The starting design was a nanobody of 115 residues, modelled against an anti-sigma factor antagonist. All structures and outcomes described here came from computation, and none was measured in an experiment.

Target sequence: MAEQPAPREQLTATVTVHATVAHLHLSGELDMDTVPDVEAAVRTAFLGHPRIIIIEASALSFCDCAGLGALLRASRRITDTGGVFHLENPSPRLVRLAALTGTSAALGLAAPLSPPRQEPRVDAPAIGAGR

Starting nanobody: QVQLQESGGGLVQAGGSLRLSCAVSGITVSKNSMYWYRQAPGKQRELVAIIFRNGNRYYADSAKGRFTISRDNTKNTVYLQMDNLKPEDTAVYYCNARRGGTHYWGQGTQVTVSS

Backbone model:
Amino acid sequence: MAEQPAPREQLTATVTVHATVAHLHLSGELDMDTVPDVEAAVRTAFLGHPRIIIIEASALSFCDCAGLGALLRASRRITDTGGVFHLENPSPRLVRLAALTGTSAALGLAAPLSPPRQEPRVDAPAIGAGR
Amino acid sequence: QVQLQESGGGLVQAGGSLRLSCAVSGITVSKNSMYWYRQAPGKQRELVAIIFRNGNRYYADSAKGRFTISRDNTKNTVYLQMDNLKPEDTAVYYCNARRGGTHYWGQGTQVTVSS
Repeated sequence: MAEQPAPREQLTATVTVHATVAHLHLSGELDMDTVPDVEAAVRTAFLGHPRIIIIEASALSFCDCAGLGALLRASRRITDTGGVFHLENPSPRLVRLAALTGTSAALGLAAPLSPPRQEPRVDAPAIGAGR
Repeated sequence: QVQLQESGGGLVQAGGSLRLSCAVSGITVSKNSMYWYRQAPGKQRELVAIIFRNGNRYYADSAKGRFTISRDNTKNTVYLQMDNLKPEDTAVYYCNARRGGTHYWGQGTQVTVSS
């Protein structure tokens, strides 16, 4: 009887390029063992000379600090060429990890700046009624 | 069923302005990145602007400072405000959405800028 192998961490990275936009669709777990797969996909994306890298993370079930490091290296590489990096649909845990490490902006996760110069003058009607 | 329908194109003098609209169904514009592309005669389709799910925006170099992408989540509609138009902006403009690795395209709207 063959022994069941231990579950292997797996990551699938699919690269598509349209015009100057490179999309990387990540599925599975991103950690120290799978970082090389992401970095290979990033190298493939750069063959197309992109102006923007978008990483689709909706199927990324796990990402630790090693995984975050790989995403940040990809971000640094595109921004060094004057391009833009954006992480789409990250898990709440990954959003929290980026916030705790101060890396949200590098991943394109920071909310856009709103001009706060003029607050709306129209108040909610209930304020004046005390209800 | 995903549908994207662009409108608002037309003929305009150089220096003028146009606002393109993209009415979207089957995809929620507040929950997906939305794209504007354009294709001039004899050229490859090129990116113009992106509005990301979180509201961040990206513009191609040719559009920076002149074009503004926005969305109206209650109408499920994406806009491209184009100011200070130049003859080089003459193209068919396409709205695009991506879901599950698939791109969905509208039929496009013609913008013609006369000198």

Residues are numbered sequentially along each chain, without an antibody numbering scheme.

The nanobody lay across the target's strands and adjoining loops. In CDR1, S33 hydrogen-bonded to target E88 and Y35 to target H23. CDR2 placed F52 and Y58 on a patch formed by target I52, I54, V84 and H86, while binder R53, N54 and N56 hydrogen-bonded to nearby loops. R98 in CDR3 rested on target H23. The framework residues Y37, L47 and W105 covered target H18, A19 and V21, and D61 formed a salt bridge with target R51.

Each mutant carried one edit and was compared with the parent, the best design up to that point.

## Arginine at 58

The first edit was Y to R at position 58 in CDR2, where the tyrosine lay against target I52 and V84. The change greatly decreased predicted affinity and was dropped. The mutant had no reliable pose. Arginine probably suited the patch poorly, replacing a flat ring with a flexible, positive chain near target R51.

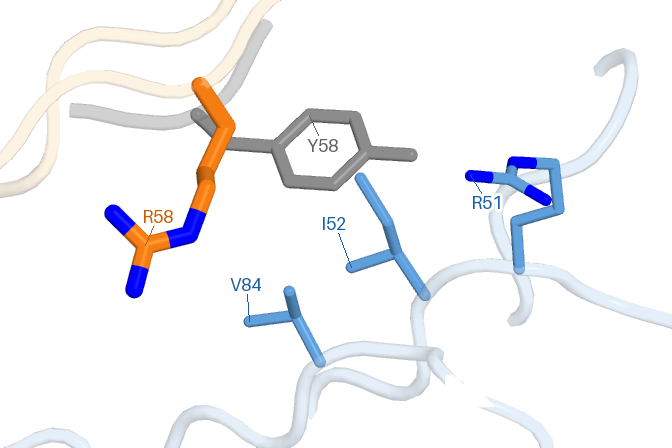
Y to R at position 58 beside target R51, I52 and V84, with the old side chain gray, the new one orange and target residues blue. Here and below, any dashes link polar atoms that lie close in one sampled model; the discussion ignores those that don't recur across predictions.

## Tyrosine at 52

Binder F52, in CDR2, sat on target I52, I54 and H86. Checked in silico, F to Y at position 52 looked like a major downgrade and was discarded. The binder could no longer be placed with confidence. Tyrosine adds only a hydroxyl, so this largely nonpolar site may have lacked room or a partner for it.

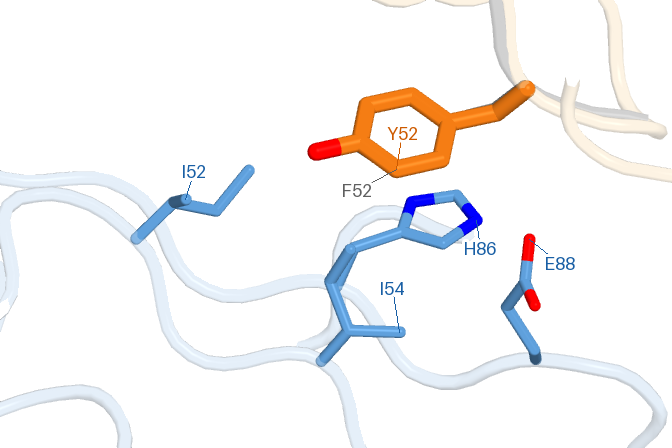
F to Y at position 52, laid onto the parent's pose, with target I52, I54, H86 and E88.

## Valine at 50

Binder I50, also in CDR2, only grazed target I52 and I54. With I to V at position 50, the binder was predicted to grip about as tightly as the parent, which stayed. Valine settled against target I52. Binder L47, Y35 and Y58 gained contacts with target I52, V21 and R51 respectively, but Y35 lost its packing on target H23. These small adjustments apparently cancelled out.

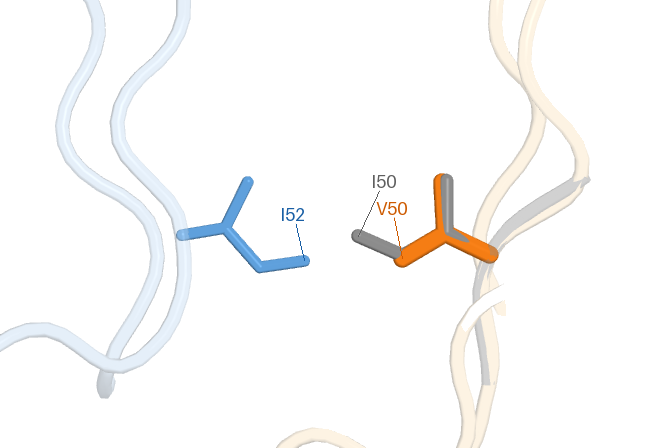
I to V at position 50 beside target I52, with the parent laid onto the mutant's pose.

## Phenylalanine at 54

Binder N54, in CDR2, hydrogen-bonded to the backbone of target G108. The models indicated that N to F at position 54 would compromise binding, so it was not kept. The ring found target L109, but the bond to G108 disappeared, as did that between binder Y35 and target H23. Accommodating a bulky group here may have disturbed the fit elsewhere.

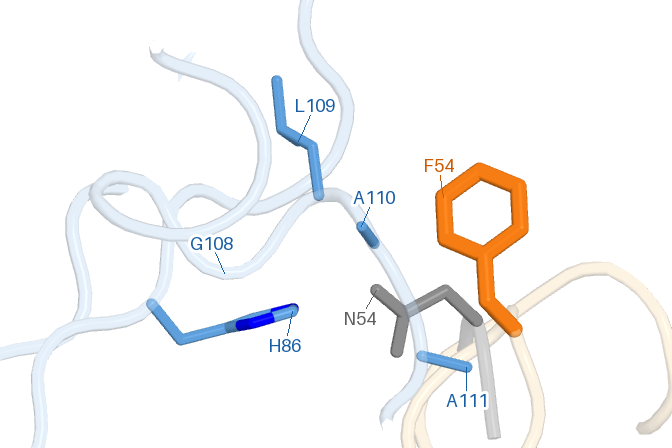
N to F at position 54, with target H86 and G108 through A111.

## Leucine at 52

The edit F to L at position 52 replaced the ring covering target I52, I54 and H86. It sharply decreased predicted affinity and was set aside. No trustworthy pose emerged. Leucine is hydrophobic but branched, and together with the tyrosine result this suggested that the site needed a flat, wholly nonpolar side chain.

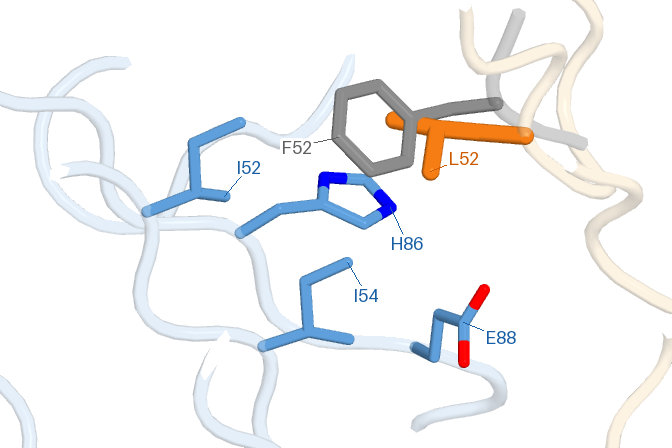
F to L at position 52, with target I52, I54, H86 and E88.

## Tryptophan at 58

Y to W at position 58 enlarged the ring resting on target I52 and V84. In silico it looked like a severe downgrade, and the parent remained. The modelled placement was too uncertain to yield contacts. The fused rings may have been too broad for the available space.

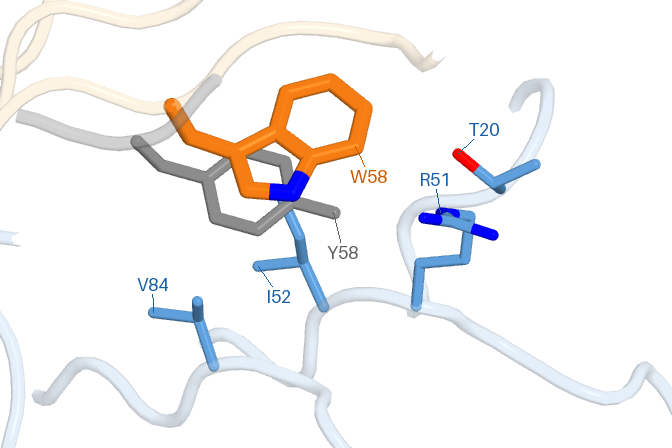
Y to W at position 58, with target T20, R51, I52 and V84.

## Tyrosine at 33

Binder S33, in CDR1, hydrogen-bonded to target E88. After S to Y at position 33, the predicted grip was far looser than the parent's, and the edit was abandoned. The mutant found no convincing pose. Both residues carry a hydroxyl, but tyrosine holds it much farther from the backbone, probably overshooting E88 and crowding the interface.

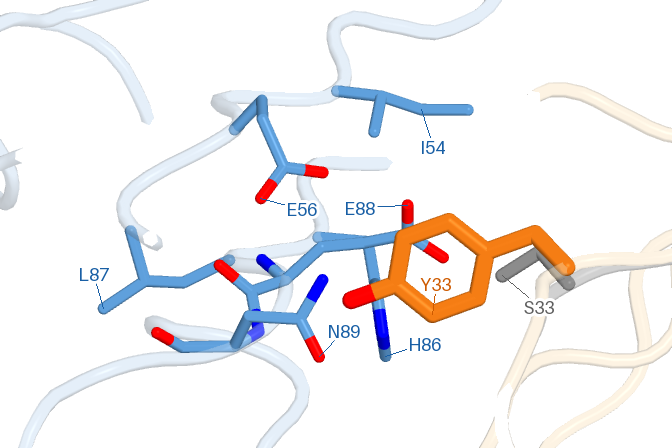
S to Y at position 33, laid onto the parent's pose, with target I54, E56, H86, E88 and N89.

## Tyrosine at 98

Binder R98, in CDR3, leaned on target H23. R to Y at position 98 was predicted to improve binding, and this mutant became the parent. Tyrosine kept the H23 contact and also packed against target E56, while binder N56 gained a contact with target P112. A rigid ring plausibly covered this histidine-bearing surface better than a flexible arginine.

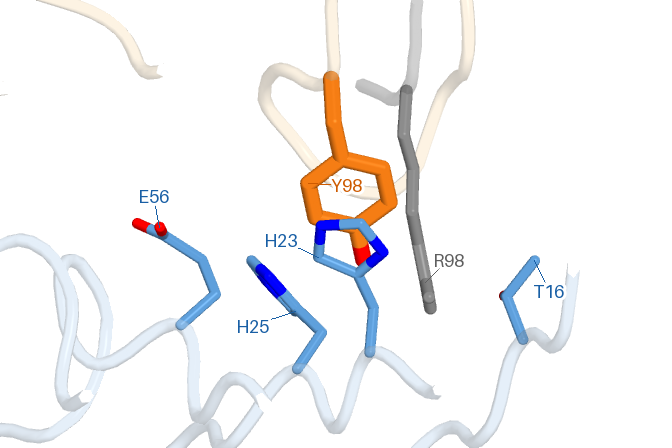
R to Y at position 98, with target T16, H23, H25 and E56.

## Histidine at 58

In the new parent, Y to H at position 58 put a smaller ring where tyrosine touched target I52 and V84. Predicted affinity was essentially unaltered, and the edit was not adopted. Histidine retained I52 but not V84, and binder N56 lost target P112. A compact ring on I52 seemed sufficient, although arginine and tryptophan had been tried on a different parent.

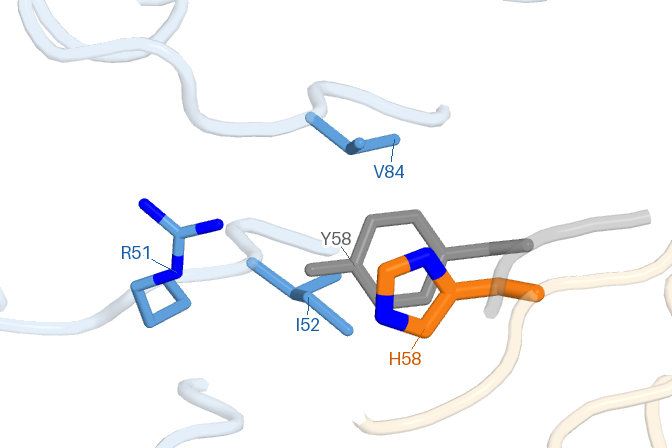
Y to H at position 58, with target R51, I52 and V84.

## Glycine at 54

N to G at position 54 removed the side chain of the residue bonded to the backbone of target G108. In silico this looked like a wash, so asparagine stayed. Glycine made no lasting contact, the pose moved, and binder N56 left target P112. The G108 bond thus appeared dispensable, pointing to bulk as phenylalanine's likelier problem.

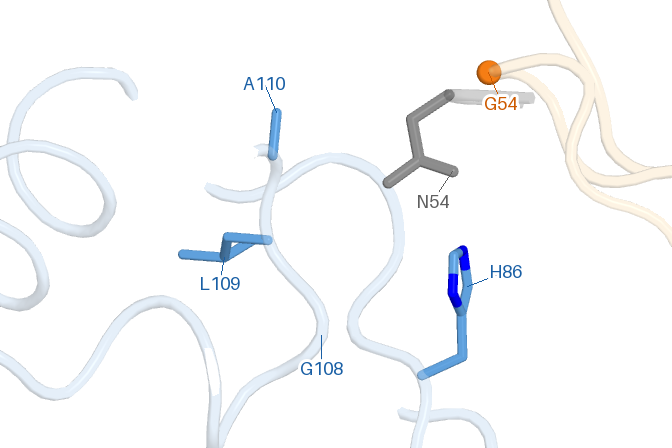
N to G at position 54, with target H86, G108, L109 and A110.

## Aspartate at 53

Binder R53, in CDR2, hydrogen-bonded to target N89. With R to D at position 53, the binder was predicted to grip far more tightly, and the mutant became the parent. The pose shifted, and aspartate hydrogen-bonded to target H86 and the backbone of N89. Binder S33 added a backbone hydrogen bond to target E88, Y98 reached target H25, and H103 met target T16.

The aspartate also pressed against target E88, a like charge that would normally repel it. The new bonds and the reseating of the binder presumably outweighed that cost.

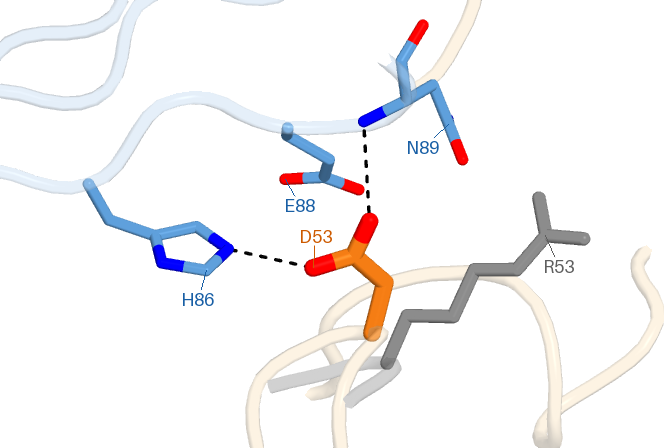
R to D at position 53, with target H86, E88 and N89.

## Threonine at 57

In this parent, R57 in CDR2 lay against target R117 and hydrogen-bonded to its backbone. The models suggested that R to T at position 57 would leave binding largely untouched, and arginine was retained. Threonine made no persistent contact. The original interaction, on a proline-rich stretch near the target's end, probably contributed little.

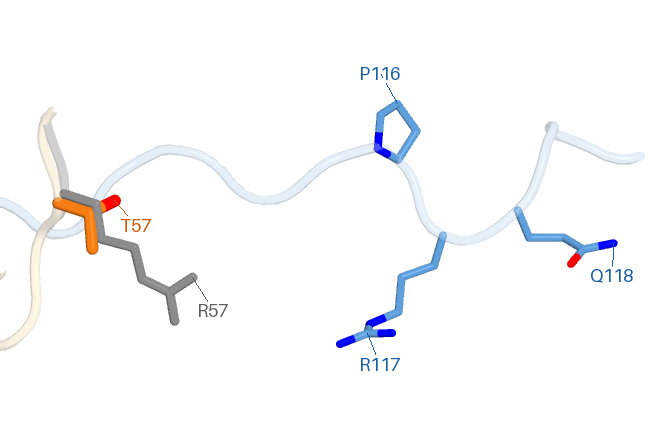
R to T at position 57, with target P116, R117 and Q118.

## Glutamine at 56

Binder N56, in CDR2, now rested on target P112. The change N to Q at position 56 did not appreciably alter predicted affinity and was not carried forward. The pose moved, and the longer amide only brushed target G108. The P112 contact therefore seemed to matter little.

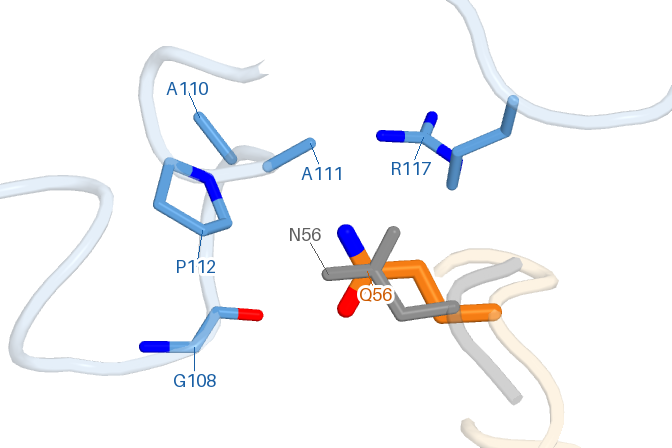
N to Q at position 56, with target G108, A110, A111, P112 and R117.

## Glutamate at 101

Binder G101, in CDR3, scarcely reached target T16 and H25. Checked in silico, G to E at position 101 came out about even, leaving the parent in place. In a shifted pose, glutamate packed against target T14 and H25 and hydrogen-bonded to both. The cost of taking a charge out of water may have offset these bonds, but the contacts alone did not explain the result.

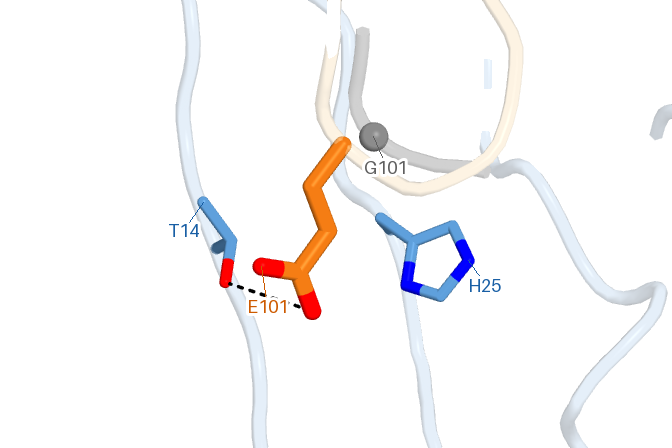
G to E at position 101, with target T14 and H25.

## Tryptophan at 58 on a different parent

Y to W at position 58 was tried with Y98 and D53 present, the tyrosine still lying on target I52 and V84. The predicted grip was looser than the parent's, and the edit was rejected. This time tryptophan kept both contacts, but the pose shifted and binder H103 lost its packing on target H23. The penalty was milder than before, yet both results suggested an oversized ring.

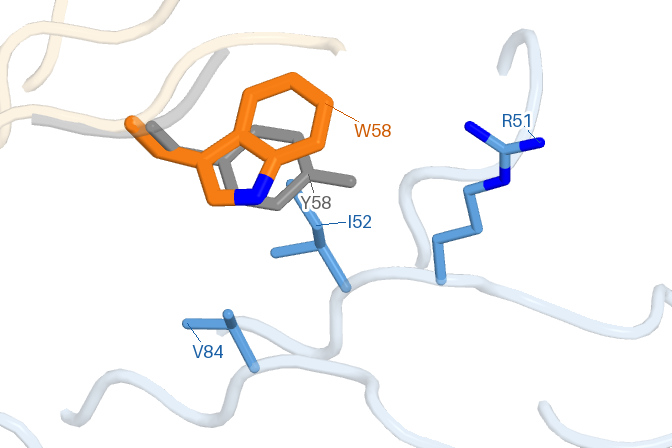
Y to W at position 58 on this parent, with target R51, I52 and V84.

## Tyrosine at 103

Binder H103, in CDR3, touched target T16, H18 and H23 and hydrogen-bonded to H23. H to Y at position 103 was predicted to leave binding much as it was, so histidine stayed. Tyrosine preserved these contacts and added a hydrogen bond to the T16 backbone as the pose moved. Either polar ring apparently served.

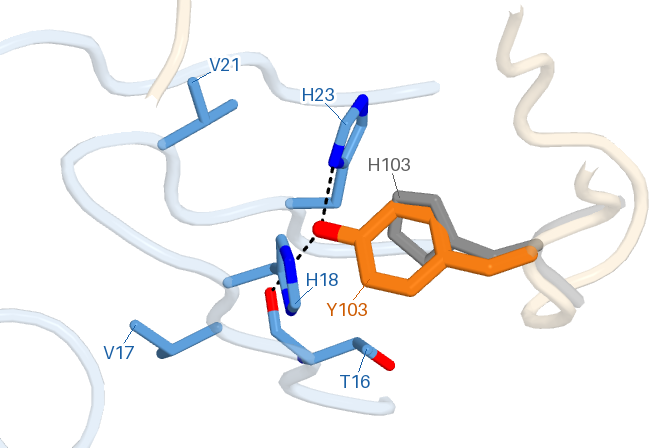
H to Y at position 103, with target T16, V17, H18, V21 and H23.

## The resulting design

The best design carried two edits, R to Y at position 98 and R to D at position 53. Its predicted binding was far better than the starting design's, and its interface was modelled with confidence.

Final nanobody: QVQLQESGGGLVQAGGSLRLSCAVSGITVSKNSMYWYRQAPGKQRELVAIIFDNGNRYYADSAKGRFTISRDNTKNTVYLQMDNLKPEDTAVYYCNAYRGGTHYWGQGTQVTVSS

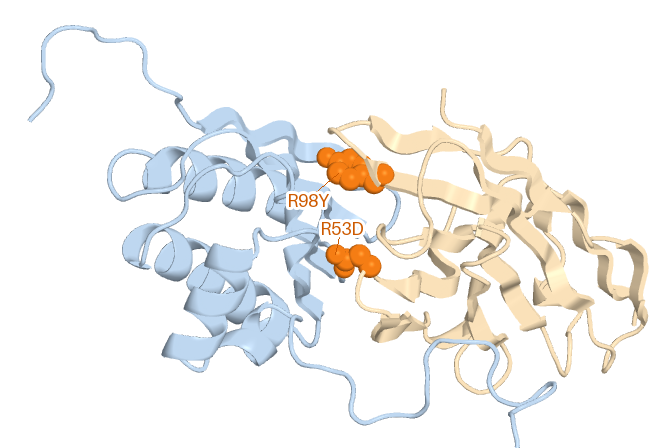
The final complex, with the target pale blue, the binder pale orange and the side chains that differ from the start as orange spheres.

## What the target wanted

The predictions favored modestly sized rings on the target's strands: phenylalanine at binder position 52 over target I54 and H86, tyrosine or histidine at 58 on target I52, and tyrosine at 98 across target H23, H25 and E56. Around target H86, E88 and N89, they favored short hydrogen-bonding side chains, namely serine at binder position 33 and aspartate at 53. Binder Y35, Y37, L47 and W105 also remained in contact but were never varied.

The predictions argued against bulky rings at binder positions 33 and 54, tyrosine or leucine at 52, and arginine or tryptophan at 58. Positions 50, 56, 57, 101 and 103 tolerated the substitutions tried, and extra hydrogen bonds at the last two brought no clear gain. Predicted binding appeared to depend most on rings that fitted the strands and short polar residues that let the binder seat against them.